# A nanobody against the Fusarium Kp4 domain-containing protein

The surface this nanobody covered on the Fusarium killer toxin Kp4 domain-containing protein was made mostly of loops, with a short stretch of helix alongside. It offered exposed aromatic rings and prolines among polar and charged side chains.

Target sequence: MQITTIVATALLAAGQAVAGINCKGSSQCAGGINGAYLSSLVNLAQYVDPNRWYKNGEHIVCADRLCAFLQNTGGMPGSSIRPLLRELENHGCNKCGSIPVFFPDDNDEKSHGILTANYVLNPKCSWAVC

Starting nanobody: QVQLQESGGGLVQAGESLRLSCAASGGTSSIYIMGWFRQAPGKEREFVASISVSGGSTYAMDFVKGRFTISRDNSKNTLYLQMNSLKPEDTAVYYCAAVTGRGNRYPGPGFIYWGQGTQVTVSS

Predicted structure:
Amino acid sequence: MQITTIVATALLAAGQAVAGINCKGSSQCAGGINGAYLSSLVNLAQYVDPNRWYKNGEHIVCADRLCAFLQNTGGMPGSSIRPLLRELENHGCNKCGSIPVFFPDDNDEKSHGILTANYVLNPKCSWAVC
Amino acid sequence: QVQLQESGGGLVQAGESLRLSCAASGGTSSIYIMGWFRQAPGKEREFVASISVSGGSTYAMDFVKGRFTISRDNSKNTLYLQMNSLKPEDTAVYYCAAVTGRGNRYPGPGFIYWGQGTQVTVSS
């Protein structure tokens, strides 16, 4: 009885964690991105200012036509970007993918949004922090 | 869980100064960045400035650079925004935000906590 509240809350959170990371993206992810991978974005993200705040849709780092940006969030600080991109890479995503911004503690994308790495037609920067 | 309370807003004339405060309480040992945001009527909330808890490095948006200074008193868990040379365009509700870490297990964003806001009105 003493564990019912805590265990029940943890089980509900664990159920939501299963719907966390995906490696989906534009149909252009395979053929439209040349020479860049998630590892490229992870490397570039070491140069993101940890204190700068990014809003939805703002390109954070780009390599070729592969960019990282936020969707459906309240914004995130620069310090959050590289850890999330590393989680995408560690999951096994090659170029494109999406991760809840509060992964793994709260994977409710609808409430909190995602960080995505995806194909963009017009990147704001080239092999750099934007 | 972190709770944030802003204070120091008010009505001032253009060219004057205000200092905003944000007191943090609850679970504050996990905060690693704090920041100020503002929202004018009918506009989206926009980032103003932030400061790292460790080391005290700062970032401020160009539209306030040279006029606004962010600082923090670690001993009081209090964030400040010194706003000088205020313009009518600075009129907004100002919000404090805090970002918590996930401890030593995996460094990541954790959660973002918001205050309720304090009104700043700059008349010409």

The structures and outcomes were all computed, and no measured affinity supports them. Numbering runs sequentially along each chain rather than by an antibody scheme, and every mutation was in the binder.

In the starting model, the binder's Phe37, Phe47, Val99 and Ile112 packed around target Trp53. Ser50, Ser52 and Ser57 of CDR2 hydrogen-bonded to target Asn51, while CDR3 reached across the helix and the loop carrying target Phe102. This design served as the first lead.

## Tyr106 to Phe, Gly110 to Leu

This CDR3 pair ranked better than the start and became the current lead. Tyr106 had rested against target Glu87, whereas Phe106 found no steady partner. Gly110 had only grazed target Phe102, but leucine packed against both that ring and Ser80. Binder Pro109 moved from target Met76 and Ser80 to Asp105. The new hydrophobic packing at 110 was the likelier benefit, though neither mutation was tested alone.

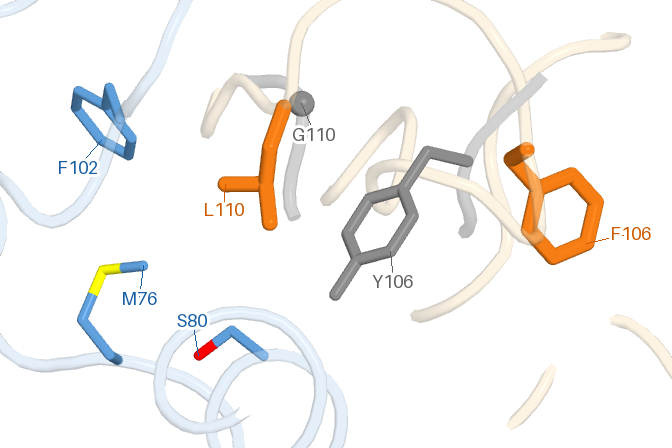
Tyr106 to Phe and Gly110 to Leu near target Met76, Ser80 and Phe102, with old side chains gray (overlaid on the new pose), new ones orange and target residues blue. In every panel, a dashed line is a polar contact in that particular model; the text counts only contacts that most of the models share.

## Ile33 to Leu, Ser52 to Asp

The variant scored about level with the current lead, which was retained. In CDR1, leucine packed on target Asn51 and Pro77, which isoleucine had merely brushed. In CDR2, aspartate gave up serine's hydrogen bonding to Asn51. The gain and the loss may have cancelled.

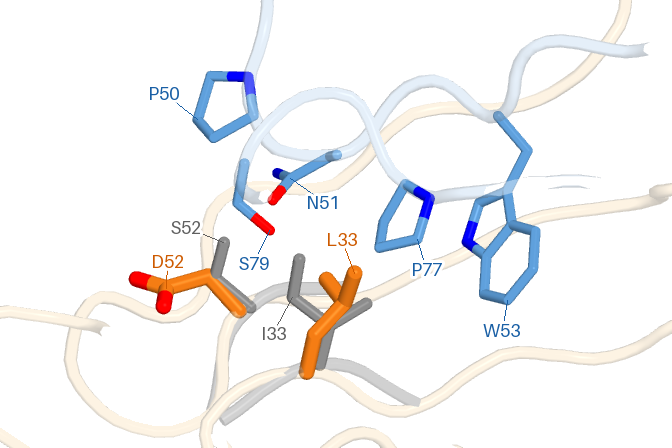
Ile33 to Leu and Ser52 to Asp beside target Asn51, Trp53 and Pro77.

## Ser52 to Asp, Leu110 to Tyr

Together these ranked far worse than the current lead. Asp52 again lost the bonding to target Asn51, and Tyr110 lay against target Asp105 instead of taking over leucine's place on Ser80 and Phe102. Weakening two separate patches at once plausibly accounted for the drop.

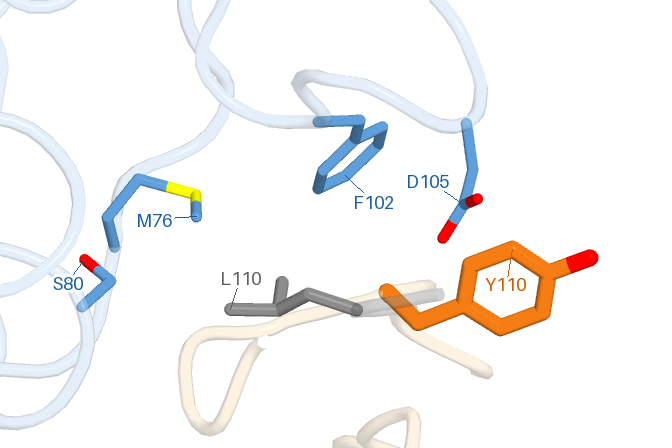
Leu110 to Tyr with target Ser80, Phe102 and Asp105.

## Leu110 to Tyr, Phe111 to Asn

This change to adjacent CDR3 residues was expected to hurt binding and was set aside. Tyr110 only skimmed target Phe102 and Asp105, while position 111 had no steady target contact as either residue. The clearest loss at the interface was leucine's packing.

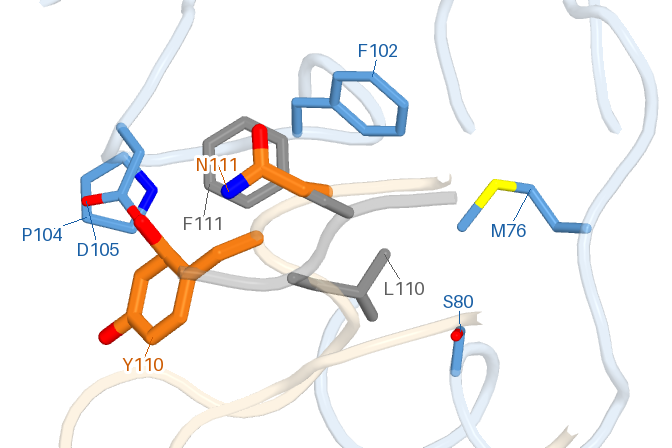
Leu110 to Tyr and Phe111 to Asn near target Ser80, Phe102 and Asp105.

## Ser57 to Thr, Thr58 to Ile, Pro109 to Gly, Leu110 to Gly

The variant scored far below the current lead and could not be placed reliably on the target. In that lead, Ser57 had hydrogen-bonded to target Asn51, with Thr58 at the fringe, while Pro109 had packed on target Asp105 and Leu110 on Ser80 and Phe102. The glycines removed those CDR3 side chains and probably loosened the loop, although the CDR2 mutations could have contributed.

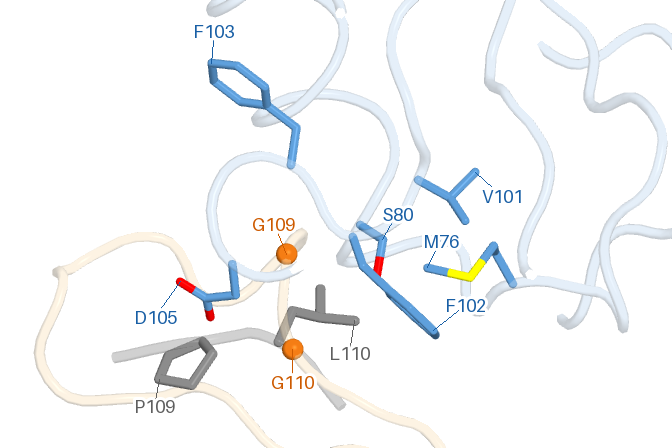
Pro109 to Gly and Leu110 to Gly near target Ser80, Phe102 and Asp105.

## Ile33 to Leu, Ser52 to Asp, Gly55 to Asp, Leu110 to Tyr

This combination ranked better and took over as the current lead. The pose shifted, and Tyr110 now hydrogen-bonded to the backbone of target Gly75 while packing on Met76, Pro77 and Phe102. Tyrosine suited that spot, offering a ring for the nonpolar surfaces and a hydroxyl for exposed backbone. Leu33 packed on target Asn51 and Pro77, and binder Pro107 reached target Pro83 and Glu87. Asp52 hardly touched the target, and Asp55 in CDR2 made no steady contact.

Asp52 and Tyr110 had fared very poorly as a pair, so adding Leu33 and Asp55 made the difference. One or both may have favored the pose in which tyrosine fitted.

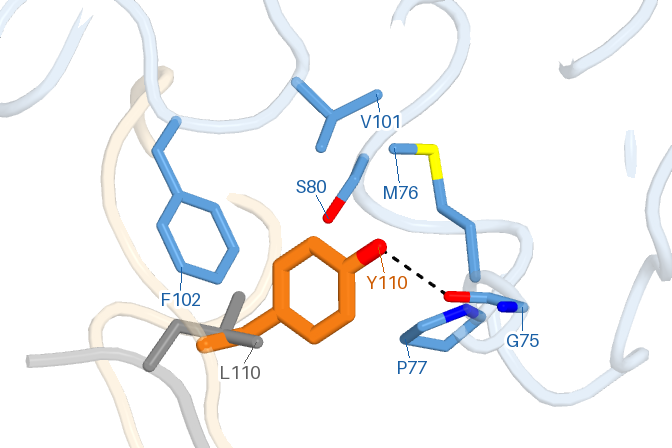
Leu110 to Tyr beside target Gly75, Met76, Pro77 and Phe102, with the old binder overlaid on the new pose.

## Arg102 to Ile, Phe111 to Asn

These CDR3 mutations were expected to help binding, and the variant became the current lead. Neither position held a steady target contact before or after. Nearby, however, binder Arg105 gained a hydrogen bond to the backbone of target Phe103, and Pro107 exchanged target Glu87 for Ser80. The effect was presumably indirect, through the shape of the loop, and could not be assigned to either mutation.

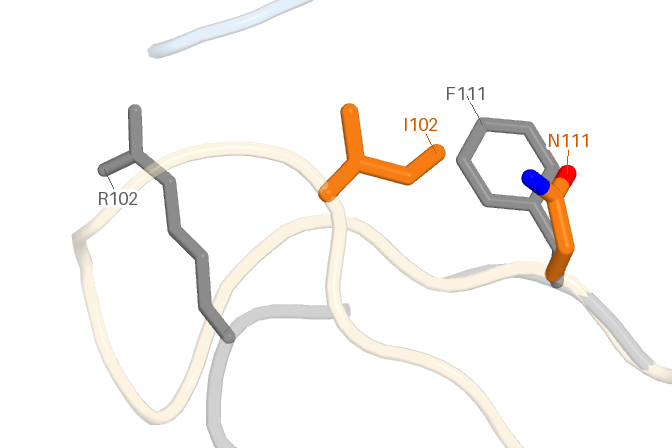
Arg102 to Ile and Phe111 to Asn, with the old binder overlaid on the new pose and no target residue close enough to draw.

## Asp52 to Asn, Tyr110 to Asn

The double asparagine variant ranked far worse. Position 52 remained in only glancing contact with target Asn51. Asn110, shorter than tyrosine and lacking its ring, kept neither the bond to target Gly75 nor the packing on Pro77 and Phe102. Binder Arg105 also lost its backbone bond. The contacts pointed to position 110 as the main cost.

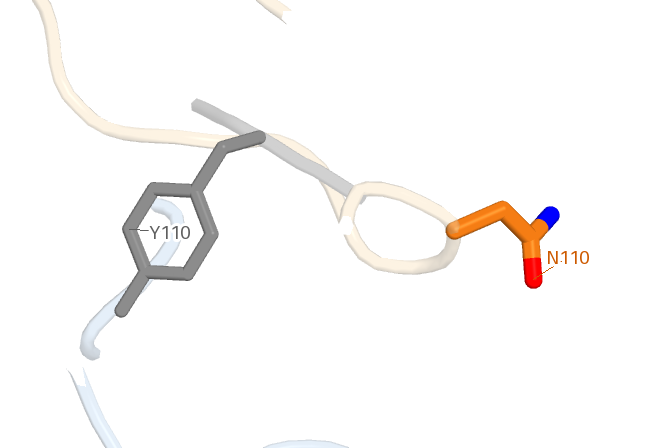
Tyr110 to Asn, with the old binder overlaid on the new pose and no target residue within drawing range.

## Tyr59 to Asp, Tyr110 to Asp

Replacing both tyrosines gave a variant that scored far below the current lead, with no dependable pose. Tyr59 in CDR2 had lain across target Asp49, Asn51 and Arg52, and Tyr110 against Gly75, Pro77 and Phe102. Aspartate could supply neither ring surface, and at 59 it may also have been repelled by target Asp49.

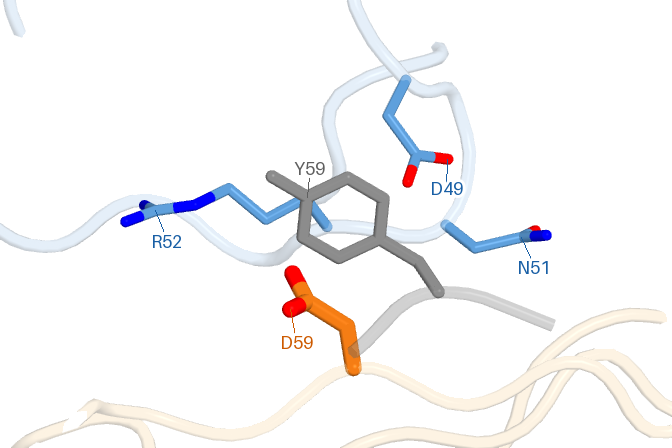
Tyr59 to Asp next to target Asp49, Asn51 and Arg52.

## Ser57 to Thr, Pro107 to Ala, Tyr110 to Ala, Ile112 to Thr

This set ranked far worse, and its position on the target was uncertain. It altered Ser57, a partner of target Asn51, and trimmed CDR3 side chains that had covered the helix (Pro107), Pro77 and Phe102 (Tyr110), and Trp53 (Ile112). Lost nonpolar surface was a reasonable explanation, but no single mutation could be blamed.

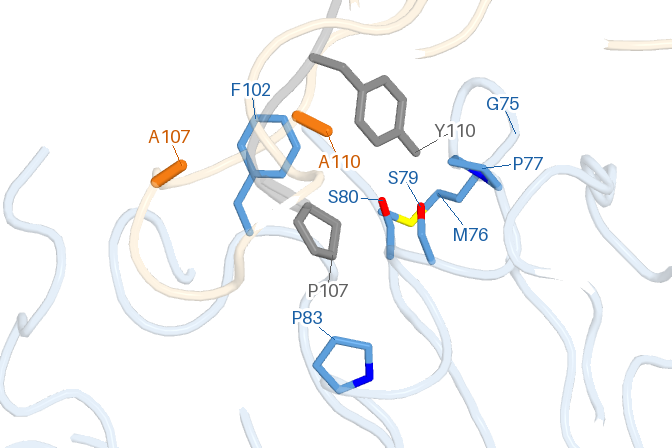
Tyr110 to Ala and Pro107 to Ala near target Gly75, Pro77, Ser80, Pro83 and Phe102.

## Arg105 to Phe, Tyr110 to Gly

These CDR3 mutations were expected to hurt binding severely, and no convincing pose emerged. Binder Arg105 had formed a salt bridge with target Asp105 as well as its bond to the Phe103 backbone. A phenylalanine side chain could do neither, and glycine left nothing to fill the Tyr110 site.

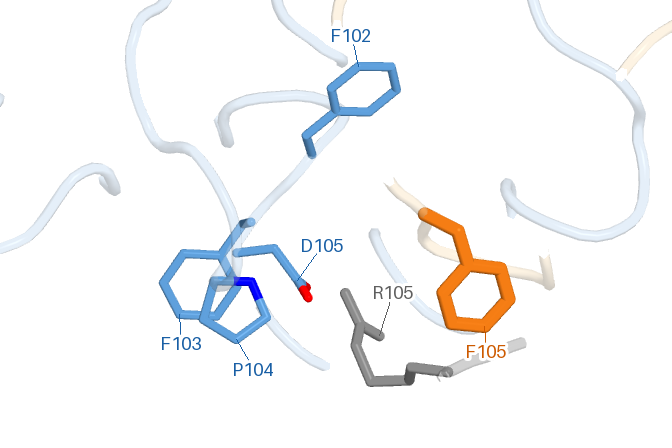
Arg105 to Phe near target Phe103 and Asp105, with the variant overlaid on the earlier design's pose.

## Asp52 to Thr, Gly108 to Trp

The pair scored far below the current lead. Thr52 did restore a hydrogen bond to target Asn51, but Trp108 only grazed target Ser80, much as glycine had grazed Phe102. Around it in CDR3, Arg105 lost its bond to target Phe103, Pro107 left Ser80 and Pro109 left Asp105. The bulky ring may have distorted a turn that relied on glycine's flexibility.

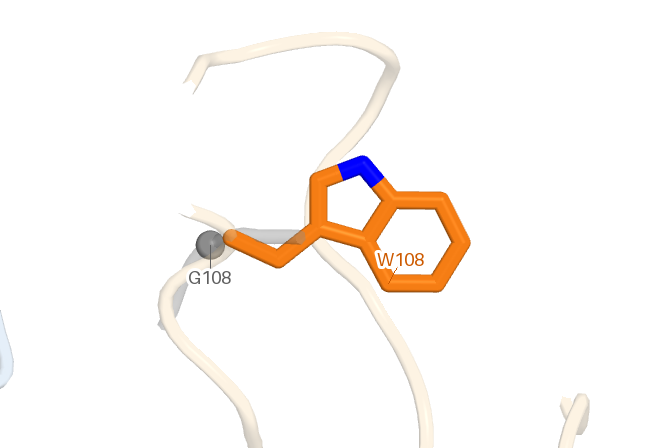
Gly108 to Trp, with no target residue near enough to be shown.

## Ser50 to Asp, Ser57 to Ala, Arg105 to Gln, Pro109 to Val

This variant ranked far worse and adopted a different pose. Both serines had hydrogen-bonded to target Asn51. Asp50 now bonded to target Asn43 and Tyr47 instead, while Ala57, Gln105 and Val109 had no steady contacts. Losing the serine hydroxyls, the arginine's charge and the proline's packing on target Phe102 and Asp105 probably left too little to hold the original orientation.

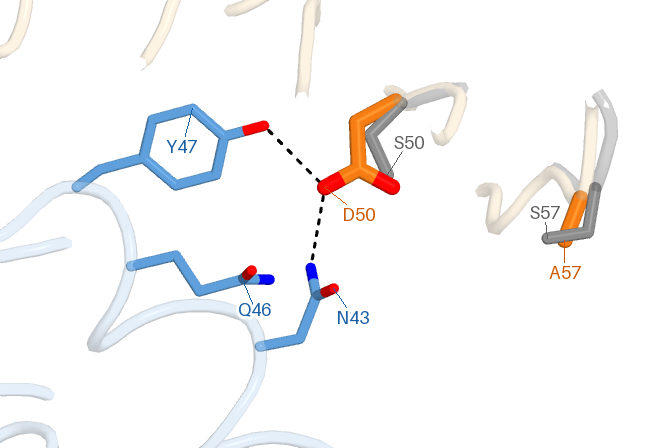
Ser50 to Asp and Ser57 to Ala with target Asn43, Gln46 and Tyr47, the old binder overlaid on the new pose.

## Tyr32 to Phe, Ser50 to Gln, Phe106 to Tyr, Pro107 to Leu

The result scored far below the current lead and lacked a trustworthy pose. Tyr32 and Phe106 had been peripheral, and their mutations only removed or added a hydroxyl. The stronger suspects were glutamine, perhaps too long where Ser50 had met the backbone of target Asn51, and leucine, which replaced the rigid proline on target Ser80 and Pro83.

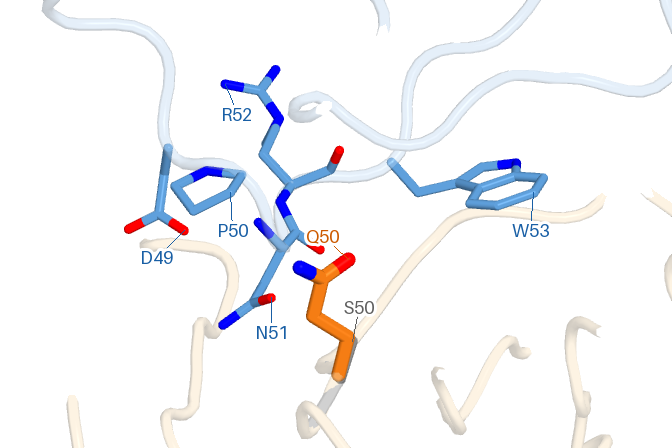
Ser50 to Gln near target Asn51, Arg52 and Trp53, with the variant overlaid on the earlier design's pose.

## Arg105 to Phe, Pro107 to Ala

A far worse ranking followed these CDR3 mutations. Phe105 made no steady contact in place of arginine's salt bridge and backbone bond. Ala107 touched target Leu84 rather than Ser80 and Pro83, and binder Tyr110 slipped off target Pro77. Keeping that tyrosine was evidently not enough when its neighbors changed.

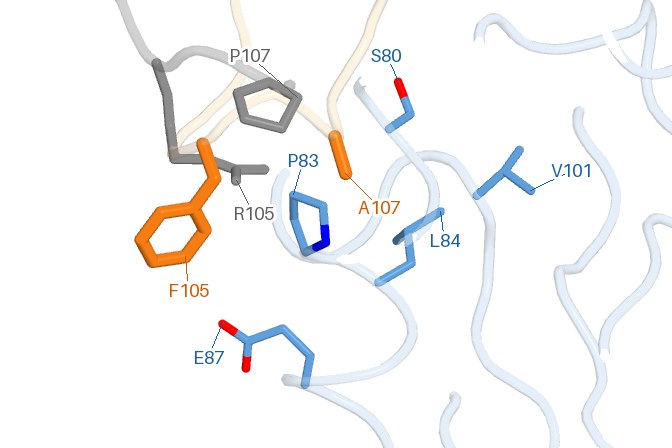
Pro107 to Ala and Arg105 to Phe near target Ser80, Pro83 and Leu84, with the old binder overlaid on the new pose.

## Tyr32 to Gly, Phe106 to Asn, Pro107 to Ser, Ile112 to Leu

The variant ranked far worse than the current lead. Leu112 preserved the packing on target Trp53 and added Gly74, but Gly32, Asn106 and Ser107 had no steady partners. Pro107's hold on the helix was the most visible loss, though the two aromatic side chains may also have supported their loops.

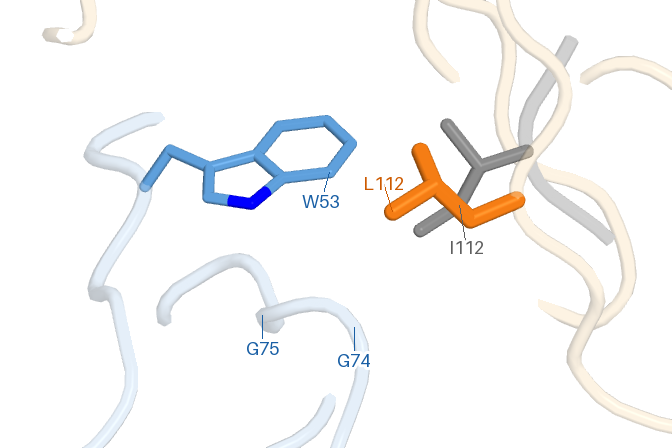
Ile112 to Leu beside target Trp53, Gly74 and Gly75.

## What the predictions favor on this target

The best design was the lead established by Arg102 to Ile and Phe111 to Asn. It also carried Leu33, Asp52, Asp55, Phe106 and Tyr110, ranked far better than the start, and had a confidently predicted interface.

Final nanobody: QVQLQESGGGLVQAGESLRLSCAASGGTSSIYLMGWFRQAPGKEREFVASIDVSDGSTYAMDFVKGRFTISRDNSKNTLYLQMNSLKPEDTAVYYCAAVTGIGNRFPGPYNIYWGQGTQVTVSS

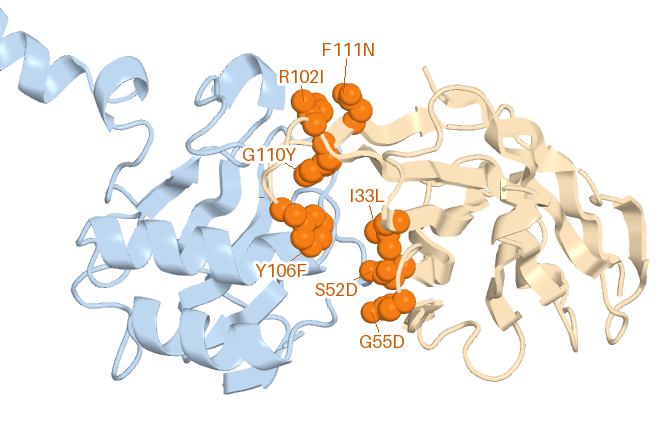
The final complex, with the target pale blue, the binder pale orange and side chains that differ from the start as orange spheres.

The predictions favored a hydrophobic surround for target Trp53, supplied by the binder's Leu33, Phe37, Phe47, Val99 and Ile112. Around target Asn51 they favored small hydrogen-bonding side chains at 50 and 57 and an aromatic ring at 59, while the bonding from 52 was dispensable. The framework added a salt bridge from Glu44 to target Lys55 and packing from Met61 on target Arg52.

In CDR3, the preferred arrangement was arginine at 105 facing target Asp105, prolines at 107 and 109 against the helix and the Phe102 loop, and glycine between them. Position 110 did best with a large side chain on target Phe102: leucine in the earlier pose, or tyrosine once it could also reach the Gly75 backbone.

The changes to avoid were small residues in place of Tyr110, loss of the arginine or either proline, bulk at 108, and replacement of Ser50, Ser57 or Tyr59. All were tested alongside other mutations, so the predictions supported this arrangement as a whole more firmly than any one residue in it.